# Shaping a minibinder against a ferric uptake regulator

The starting design is a helical minibinder of 90 residues, modelled against a ferric uptake regulator family protein from Malacoplasma iowae. Its second and third helices, and the loop between them, lie against the target.

Target sequence: MSHNDKYIKKLNDQQYRLTKSRMEILNCLNDDFHSHSIQDIVNHIKSRNKTINTASVYNTIDLLIKEGLVDIYANYESKNQLYEIVDKNNLHIHINCIEQKKNIKEKMPESVKKELIEILNKHNLDFHNIKIEILAKPKDD

Starting binder: MSSSEELSEFFKEYQPLFKQFLKDFLEGKGYPDLLKLSPIKRALAKEAYKFAEIMKKNDEEIDSVEEDDLYEVIEGAARKVREEEKEQQQ

The predicted pose of the binder on its target:
């Protein structure tokens, strides 16, 4: 089953409508891209001669975030928000260096995931999604 | 009757109204008289306004709207109004 197929199955199981635009958004997010701004998504779809409504993109992304299928991240390179599809078996940590306008994506160690889940257990909660953004600066010489 | 069947009928009833609000906002007609609208119609007008503002910024027209994309916006507005009405009665 492709990555896109499992997200389609999740949306169907939750009884969400799978419109042409929602399929194009998922295709864009699953293409071997980094995180995307809303405008990056819109521009990508329009460049393929497809009609897309920007308000519908915002609403679909909000829906996908609610279902834990998409994460939102700060973008210090361009001052907009970035959206990235979630793979719960391959979670990442986003490290941002404001001074260098640099975004780093690092795989989340299993030990970190385990400790975050233990914190949730202390509060009698199950995780819905895990999102980590770290602000960093260059080391001093 | 299941809640999903009721929501499908609700969507069919209110989707044309949402599109008409959206069309009116895109044409520059402004907000309708909100005091003459039911709570659900006011909520839909407010959501349609937000939708139209994004479309105006991007020079998008009504034919770019895929109607089935509106389902969750319309259902969400209805749910909020119902929840607010229950809280006021308690």
């Amino acid at each position: 089953m492709s990555h896109n197929d499992k997200y389609i199955k999740k949306l169907n199981d939750q009884q969400y409508r799978l419109t042409k635009s929602r399929m194009e958004i998922l295709n864009c997010l699953n293409d071997d891209f980094h995180s995307h701004s809303i405008q990056d998504i819109v521009n990508h779809i329009k460049s393929r001669n497809k009609t897309i409504n920007t308000a519908s993109v915002y609403n679909t992304i909000d829906l996908l975030i609610k279902e834990g299928l998409v994460d939102i991240y700060a973008n210090y390179e361009s001052k907009n928000q970035l959206y990235e599809i979630v793979d719960k078996n391959n979670l990442h940590i986003h490290i941002n260096c404001i001074e260098q306008k640099k975004n780093i994506k690092e795989k989340m160690p299993e030990s970190v995931k385990k400790e975050l889940i233990e914190i949730l257990n202390k509060h009698n909660l199950d995780f819905h999604n895990i999102k980590i953004e770290i602000l960093a600066k260059p080391k001093d010489d | 009757m299941s809640s999903s069947e009721e929501l499908s009928e609700f969507f069919k009833e209110y989707q044309p109204l949402f599109k008409q609000f959206l069309k009116d906002f895109l044409e520059g007609k402004g907000y309708p008289d909100l005091l003459k609208l039911s709570p659900i119609k006011r909520a839909l007008a407010k959501e349609a306004y937000k939708f139209a503002e994004i479309m105006k910024k991007n020079d998008e027209e009504i034919d770019s709207v895929e109607e089935d994309d509106l389902y969750e916006v319309i259902e969400g507005a209805a749910r909020k109004v119902r929840e607010e009405e229950k809280e006021q009665q308690q």

Residues belong to the binder unless marked as the target's. On helix 2, F51, I54, M55 and N58 cover a patch formed by target N53, T54, A55 and Y58. In the loop, E60, S64 and E66 supply hydrogen bonds. On helix 3, D68 forms a salt bridge with target R17, while D69 and E72 pair with target R22.

All structures and binding effects here are predictions from assessing modelled interfaces, not measurements. Each variant is built from and compared with the incumbent, the best design so far.

## The acidic loop and its neighbours

What happens when E60→K in the loop is combined with D69→W on helix 3?

Prediction: The variant scores far below the starting design. E60 normally pairs with target K46 and hydrogen-bonds to target T54, while D69 engages target T19, S21 and R22. The variant has no reliable docking arrangement. Charge reversal beside a lysine or a bulky ring in a polar site could each be responsible.

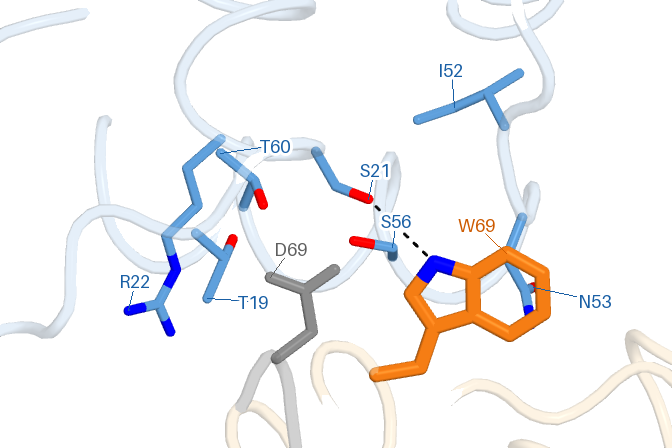
D69→W near target T19, S21 and R22, with the old side chain gray, the new one orange and target residues blue. These views use one predicted model apiece and draw its polar contacts as dashes; some don't hold up in repeat predictions, and the text doesn't count them.

How does the design respond to I54→M on helix 2 with E66→I in the loop?

Prediction: Computed binding goes down sharply. I54 rests against target T54, A55 and Y58, and E66 hydrogen-bonds to target K20 and S21. Methionine is more flexible than isoleucine, and isoleucine cannot replace glutamate's polar contacts, but with no dependable model of the complex, neither explanation can be singled out.

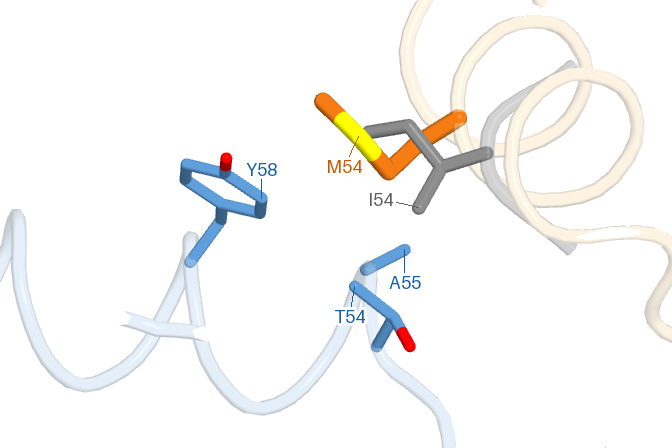
I54→M beside target T54, A55 and Y58.

What does D68→Y do near the start of helix 3?

Prediction: This substitution is predicted to diminish binding greatly. Tyrosine removes the charge that pairs with target R17 and adds bulk, and the binder's placement becomes uncertain. The starting arrangement appears to favor a small acid here.

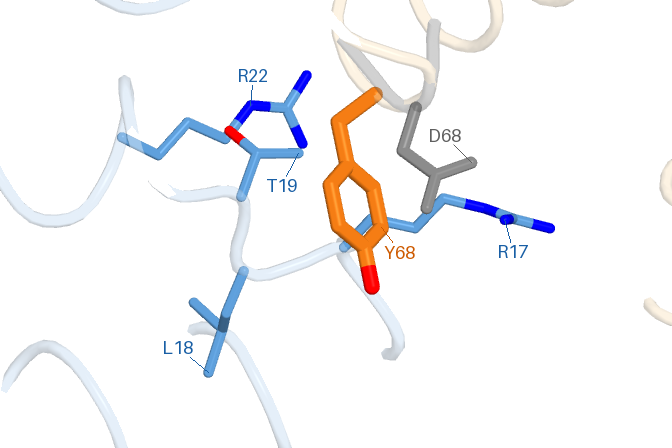
D68→Y overlaid on the earlier pose, near target R17, T19 and R22.

How do the conservative substitutions D68→N and D69→E fare together?

Prediction: The pair scores far below the incumbent and yields no trustworthy pose. Asparagine keeps the size of D68 but cannot form its salt bridge with target R17. Glutamate keeps the charge of D69 but may be too long for its hydrogen bonds to target T19 and S21.

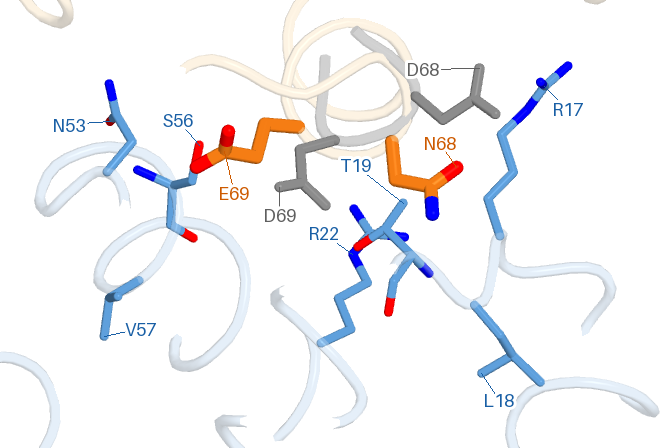
D68→N and D69→E overlaid on the earlier pose, near target R17, T19 and R22.

What follows from E66→V in the loop and E72→H on helix 3?

Prediction: Computed binding drops steeply, and the model settles on no clear placement. Valine lacks the polar group that E66 offers target K20 and S21, and histidine lacks the negative charge that E72 offers target R22. Either loss could matter.

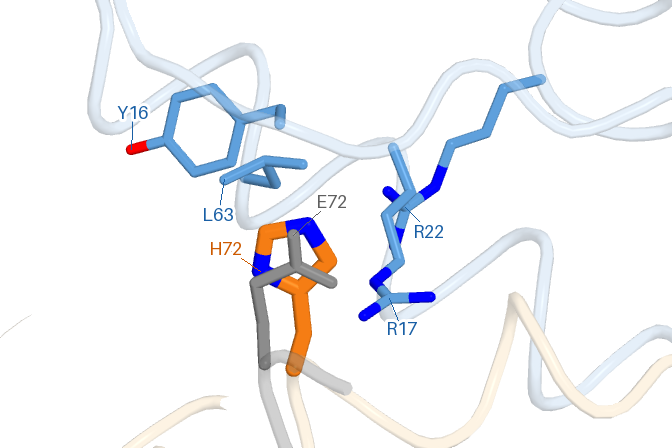
E72→H overlaid on the earlier pose, near target Y16, R22 and L63.

## Helices 1 and 3

What is the effect of S4→K on helix 1 together with D69→S?

Prediction: Computed binding goes up, and this variant becomes the incumbent. S4 only grazes target Q15, whereas the longer lysine lies against it and hydrogen-bonds to target N12. Position 69 gives up its contacts with target T19, S21, R22 and S56, and the serine instead touches and hydrogen-bonds to target N53.

The whole binder shifts. The backbones of S64 and E66 now hydrogen-bond to target N53, and E66 also bonds to target T51. F51 and M55 leave target N53, and E60 loses its salt bridge with target K46. The new arrangement may explain the gain, though neither substitution can be credited alone.

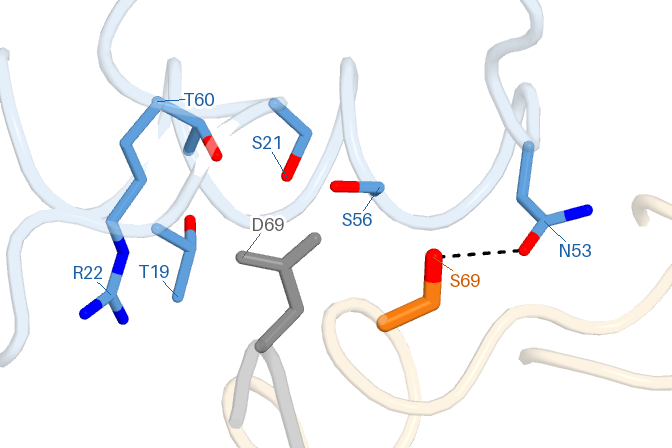
D69→S among target T19, S21, R22 and N53.

What happens with V73→F, one turn farther along helix 3?

Prediction: Phenylalanine is predicted to boost binding, so it joins K4 and S69 in the incumbent. Valine hardly reaches target N59, while the ring packs against both target A55 and N59. Filling that space apparently outweighs the loss of a hydrogen bond from E72 to target S21.

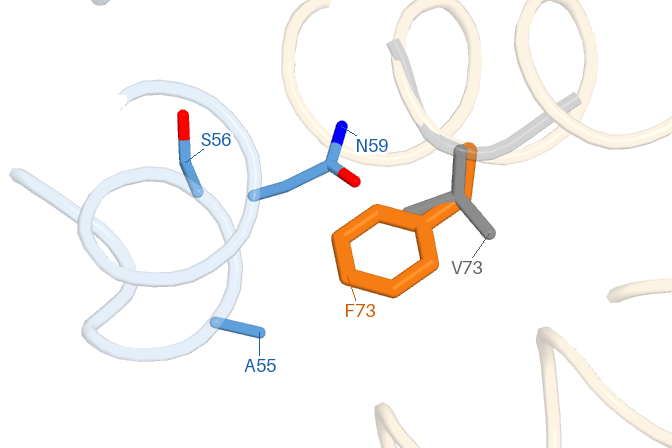
V73→F beside target A55, S56 and N59.

## Helix 2 and the surface around target A55

How does K50→R on helix 2 affect the interface?

Prediction: Computed binding stays about level, and K50 is kept. Lysine has no lasting contact, whereas arginine hydrogen-bonds to target N59 and forms a salt bridge with target D62. These bonds may only repay the cost of ordering a flexible side chain and displacing water.

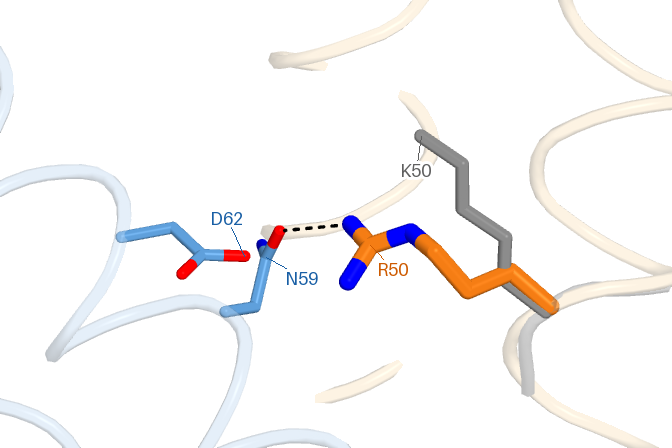
K50→R near target N59 and D62.

What does F51→L do at the neighbouring position?

Prediction: The variant scores far below the incumbent. Phenylalanine packs against target A55, which leucine only brushes. E66 also loses its packing on target T51 and its backbone bond to target N53, and S69 no longer packs on target N53. Although E72 regains its bond to target S21, the ring seems important for seating the nearby loop.

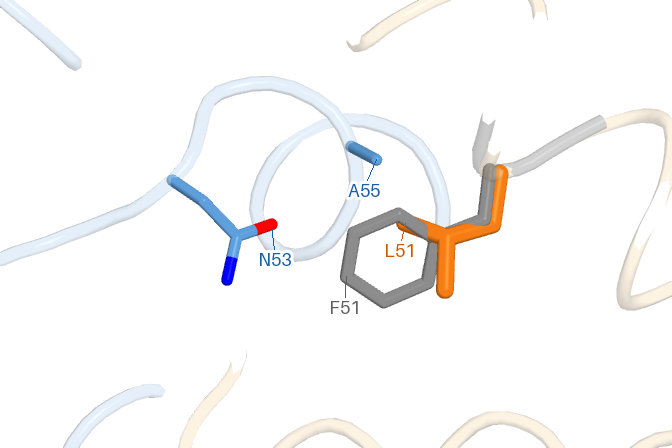
F51→L near target N53 and A55.

And how does the polar substitution F51→N fare?

Prediction: Computed binding goes down. Asparagine keeps contact with target A55 and adds a hydrogen bond to target N59, with further gains at K50, E60 and E72. Yet E66 and S69 lose the same contacts as with leucine. The added bonds may soften the loss without replacing the ring.

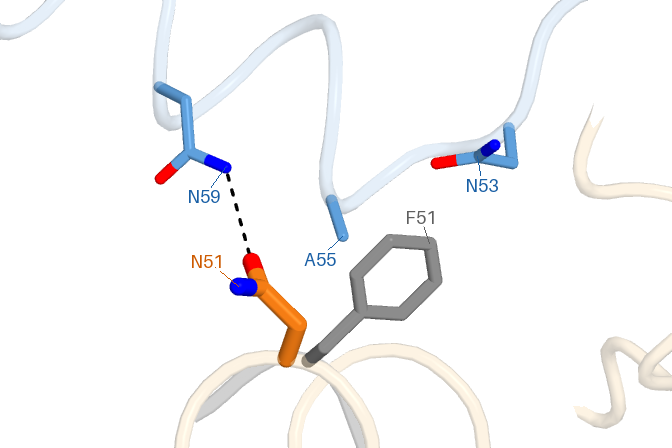
F51→N near target N53, A55 and N59.

What results from F51→R combined with R79→M on helix 3?

Prediction: Together they are predicted to diminish binding markedly. R51 touches target A55 and N59, but once more the E66 backbone bond and S69 packing at target N53 disappear. R79 hydrogen-bonds to the backbone of target Q14 and Q15 and rests on target Y16, whereas methionine makes no stable contact. Both substitutions may contribute.

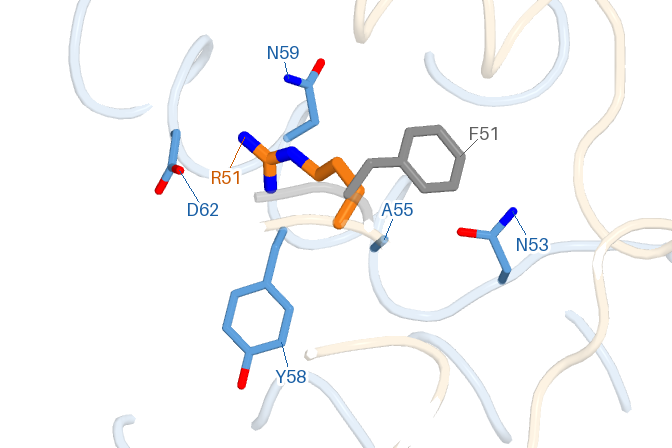
F51→R near target A55, Y58 and N59.

How does N58→A on helix 2 work alongside S69→L?

Prediction: This variant scores far below the incumbent, with no convincing docked position. Alanine shortens a side chain that packs on target T54, and leucine removes the hydroxyl beside target N53. Tryptophan, glutamate and leucine at position 69 all occur in poorly scoring variants, which suggests limited room, although each comes with a second substitution.

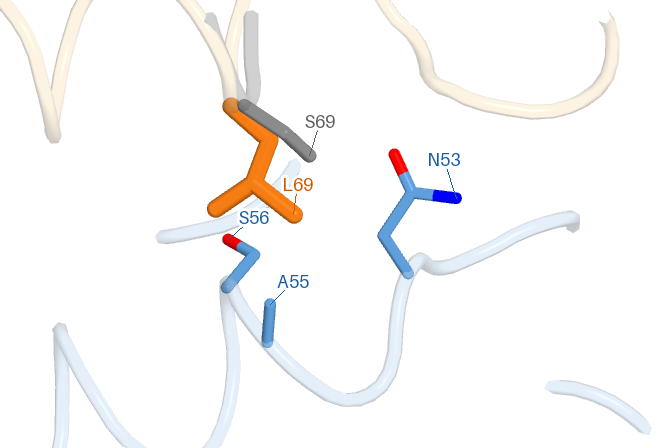
S69→L overlaid on the earlier pose, near target N53, A55 and S56.

What is the effect of M55→T on helix 2?

Prediction: Computed binding is essentially unchanged, so M55 stays. Since the binder's shift, methionine has had no steady target contact, and threonine has none either. E72 recovers its hydrogen bond to target S21 without evident benefit.

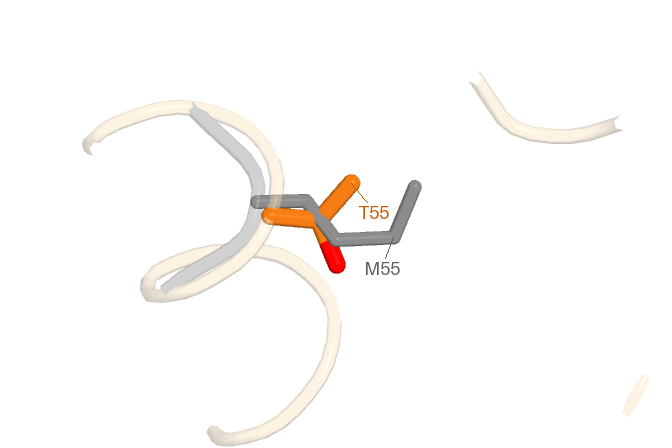
M55→T, with no target residue close enough to be drawn.

## The connecting loop and the flanking helices

What happens when the loop takes V65→Q?

Prediction: Glutamine is predicted to diminish binding. Both side chains only skim target N53, but S64 and E66 lose their backbone bonds to it, and E66 stops packing on target T51. New contacts at K4 and E60 do not compensate. The branched valine may hold the loop in a shape that presents its backbone to the target.

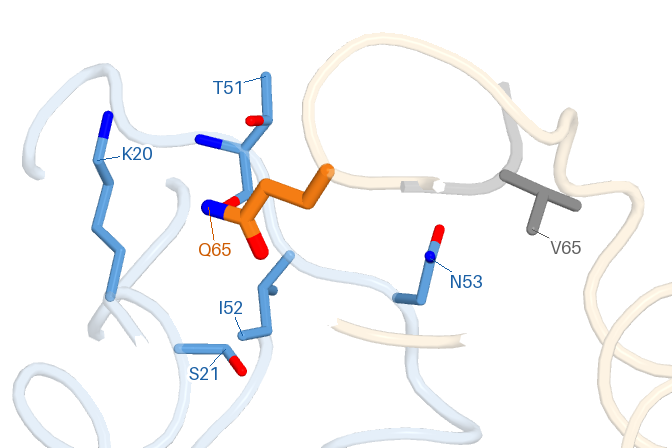
V65→Q near target T51, I52 and N53, with the old binder laid onto the new pose.

How does S64→T, next door in the loop, compare?

Prediction: It scores about even with the incumbent, which retains S64. Both residues hydrogen-bond to target N53 through their backbone, so an extra methyl group plausibly makes little difference.

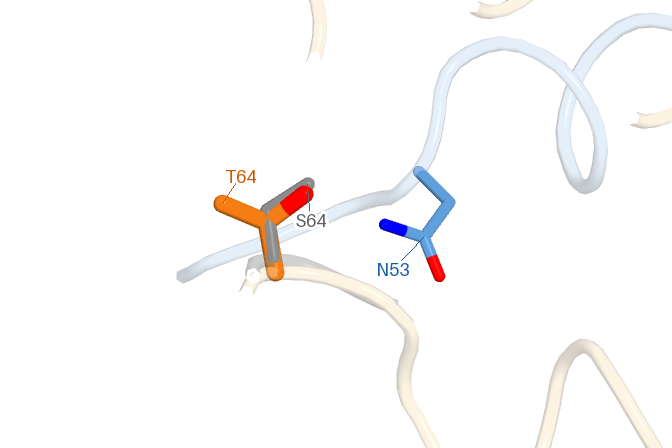
S64→T beside target N53.

What do I54→T on helix 2 and F73→Q on helix 3 do together?

Prediction: Computed binding goes down a long way. Threonine still meets target T54, A55 and Y58, though with less nonpolar surface than isoleucine. Glutamine scarcely reaches target A55 and N59, where the phenylalanine packs. Weaker hydrophobic coverage is a likely cause, but the share of each substitution is unknown.

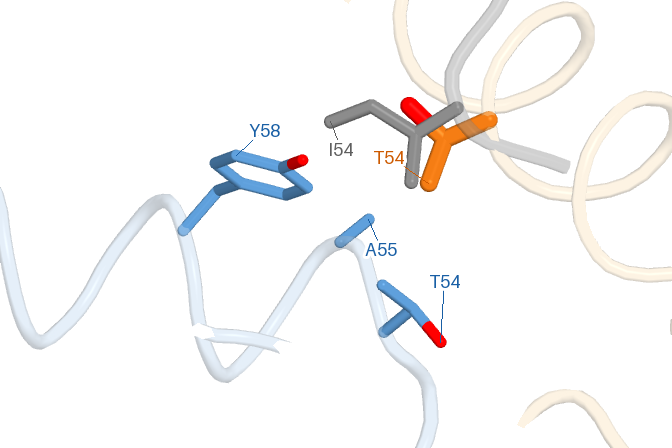
I54→T against target T54, A55 and Y58.

What does D59→G change in the loop?

Prediction: Computed binding holds roughly steady, and D59 remains. Neither residue makes a persistent contact with the target, so this particular acid appears dispensable.

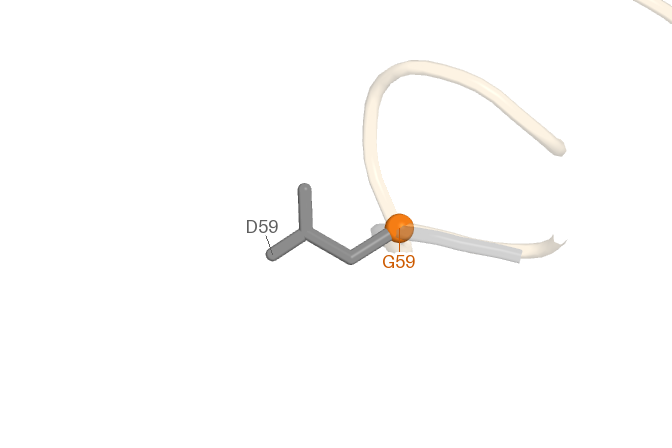
D59→G, with no target residue within drawing range.

How does the design respond to I54→V with E66→R?

Prediction: The combination scores far below the incumbent, and its pose cannot be assigned with confidence. Valine trims the side chain lying on target T54, A55 and Y58. Arginine reverses the charge and lengthens the residue that engages target T51 and N53. Either could unsettle the interface.

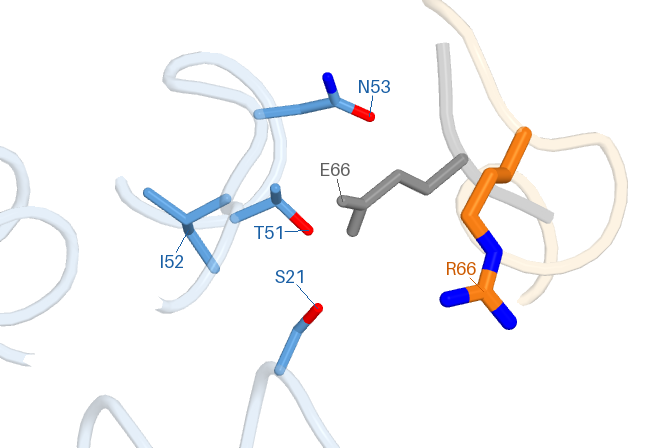
E66→R overlaid on the earlier pose, near target T51, I52 and N53.

## What this target wants from a binder

The best design carries S4→K, D69→S and V73→F. It scores above the starting design, and its interface is modelled with confidence.

Final binder: MSSKEELSEFFKEYQPLFKQFLKDFLEGKGYPDLLKLSPIKRALAKEAYKFAEIMKKNDEEIDSVEEDSLYEFIEGAARKVREEEKEQQQ

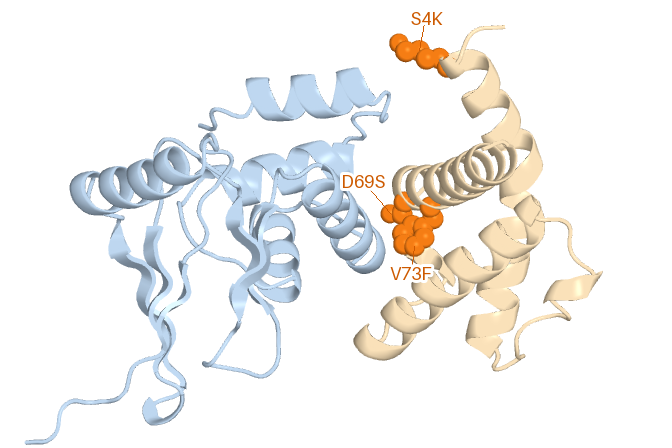
The final complex, with the target pale blue, the binder pale orange and the side chains at substituted positions 4, 69 and 73 as orange spheres.

The predictions favor nonpolar cover around target A55, supplied by F51, I54 and F73. The evidence is clearest for phenylalanine at 51 and 73, where single substitutions isolate the effect. Isoleucine is the safest choice at 54, although its alternatives appear only in pairs.

Around target T51 and N53, they favor a well-seated loop: backbone hydrogen bonds from positions 64 and 66, valine at 65, glutamate at 66 and a small polar residue at 69. N58 and E60 meet target T54 nearby. K4 accompanies a gain but is not among the final interface's main contacts.

Along helix 3, the favored design meets a basic surface with acids. D68 now lies by target T19 and K20, E72 hydrogen-bonds to target T19 and S56, and E75 and E83 pair with target R22 and K66, respectively. Y71 packs on target R17, and R79 bonds to the backbone of target Q14 and Q15.

Positions 50, 55, 59 and 64 tolerate the substitutions tried. The predictions argue against giving up either phenylalanine, loosening the loop or placing tyrosine at 68 and, less directly, against bulk at 69 or stripping the acids from 60, 66 and 72. An extra hydrogen bond or salt bridge does not by itself raise computed binding.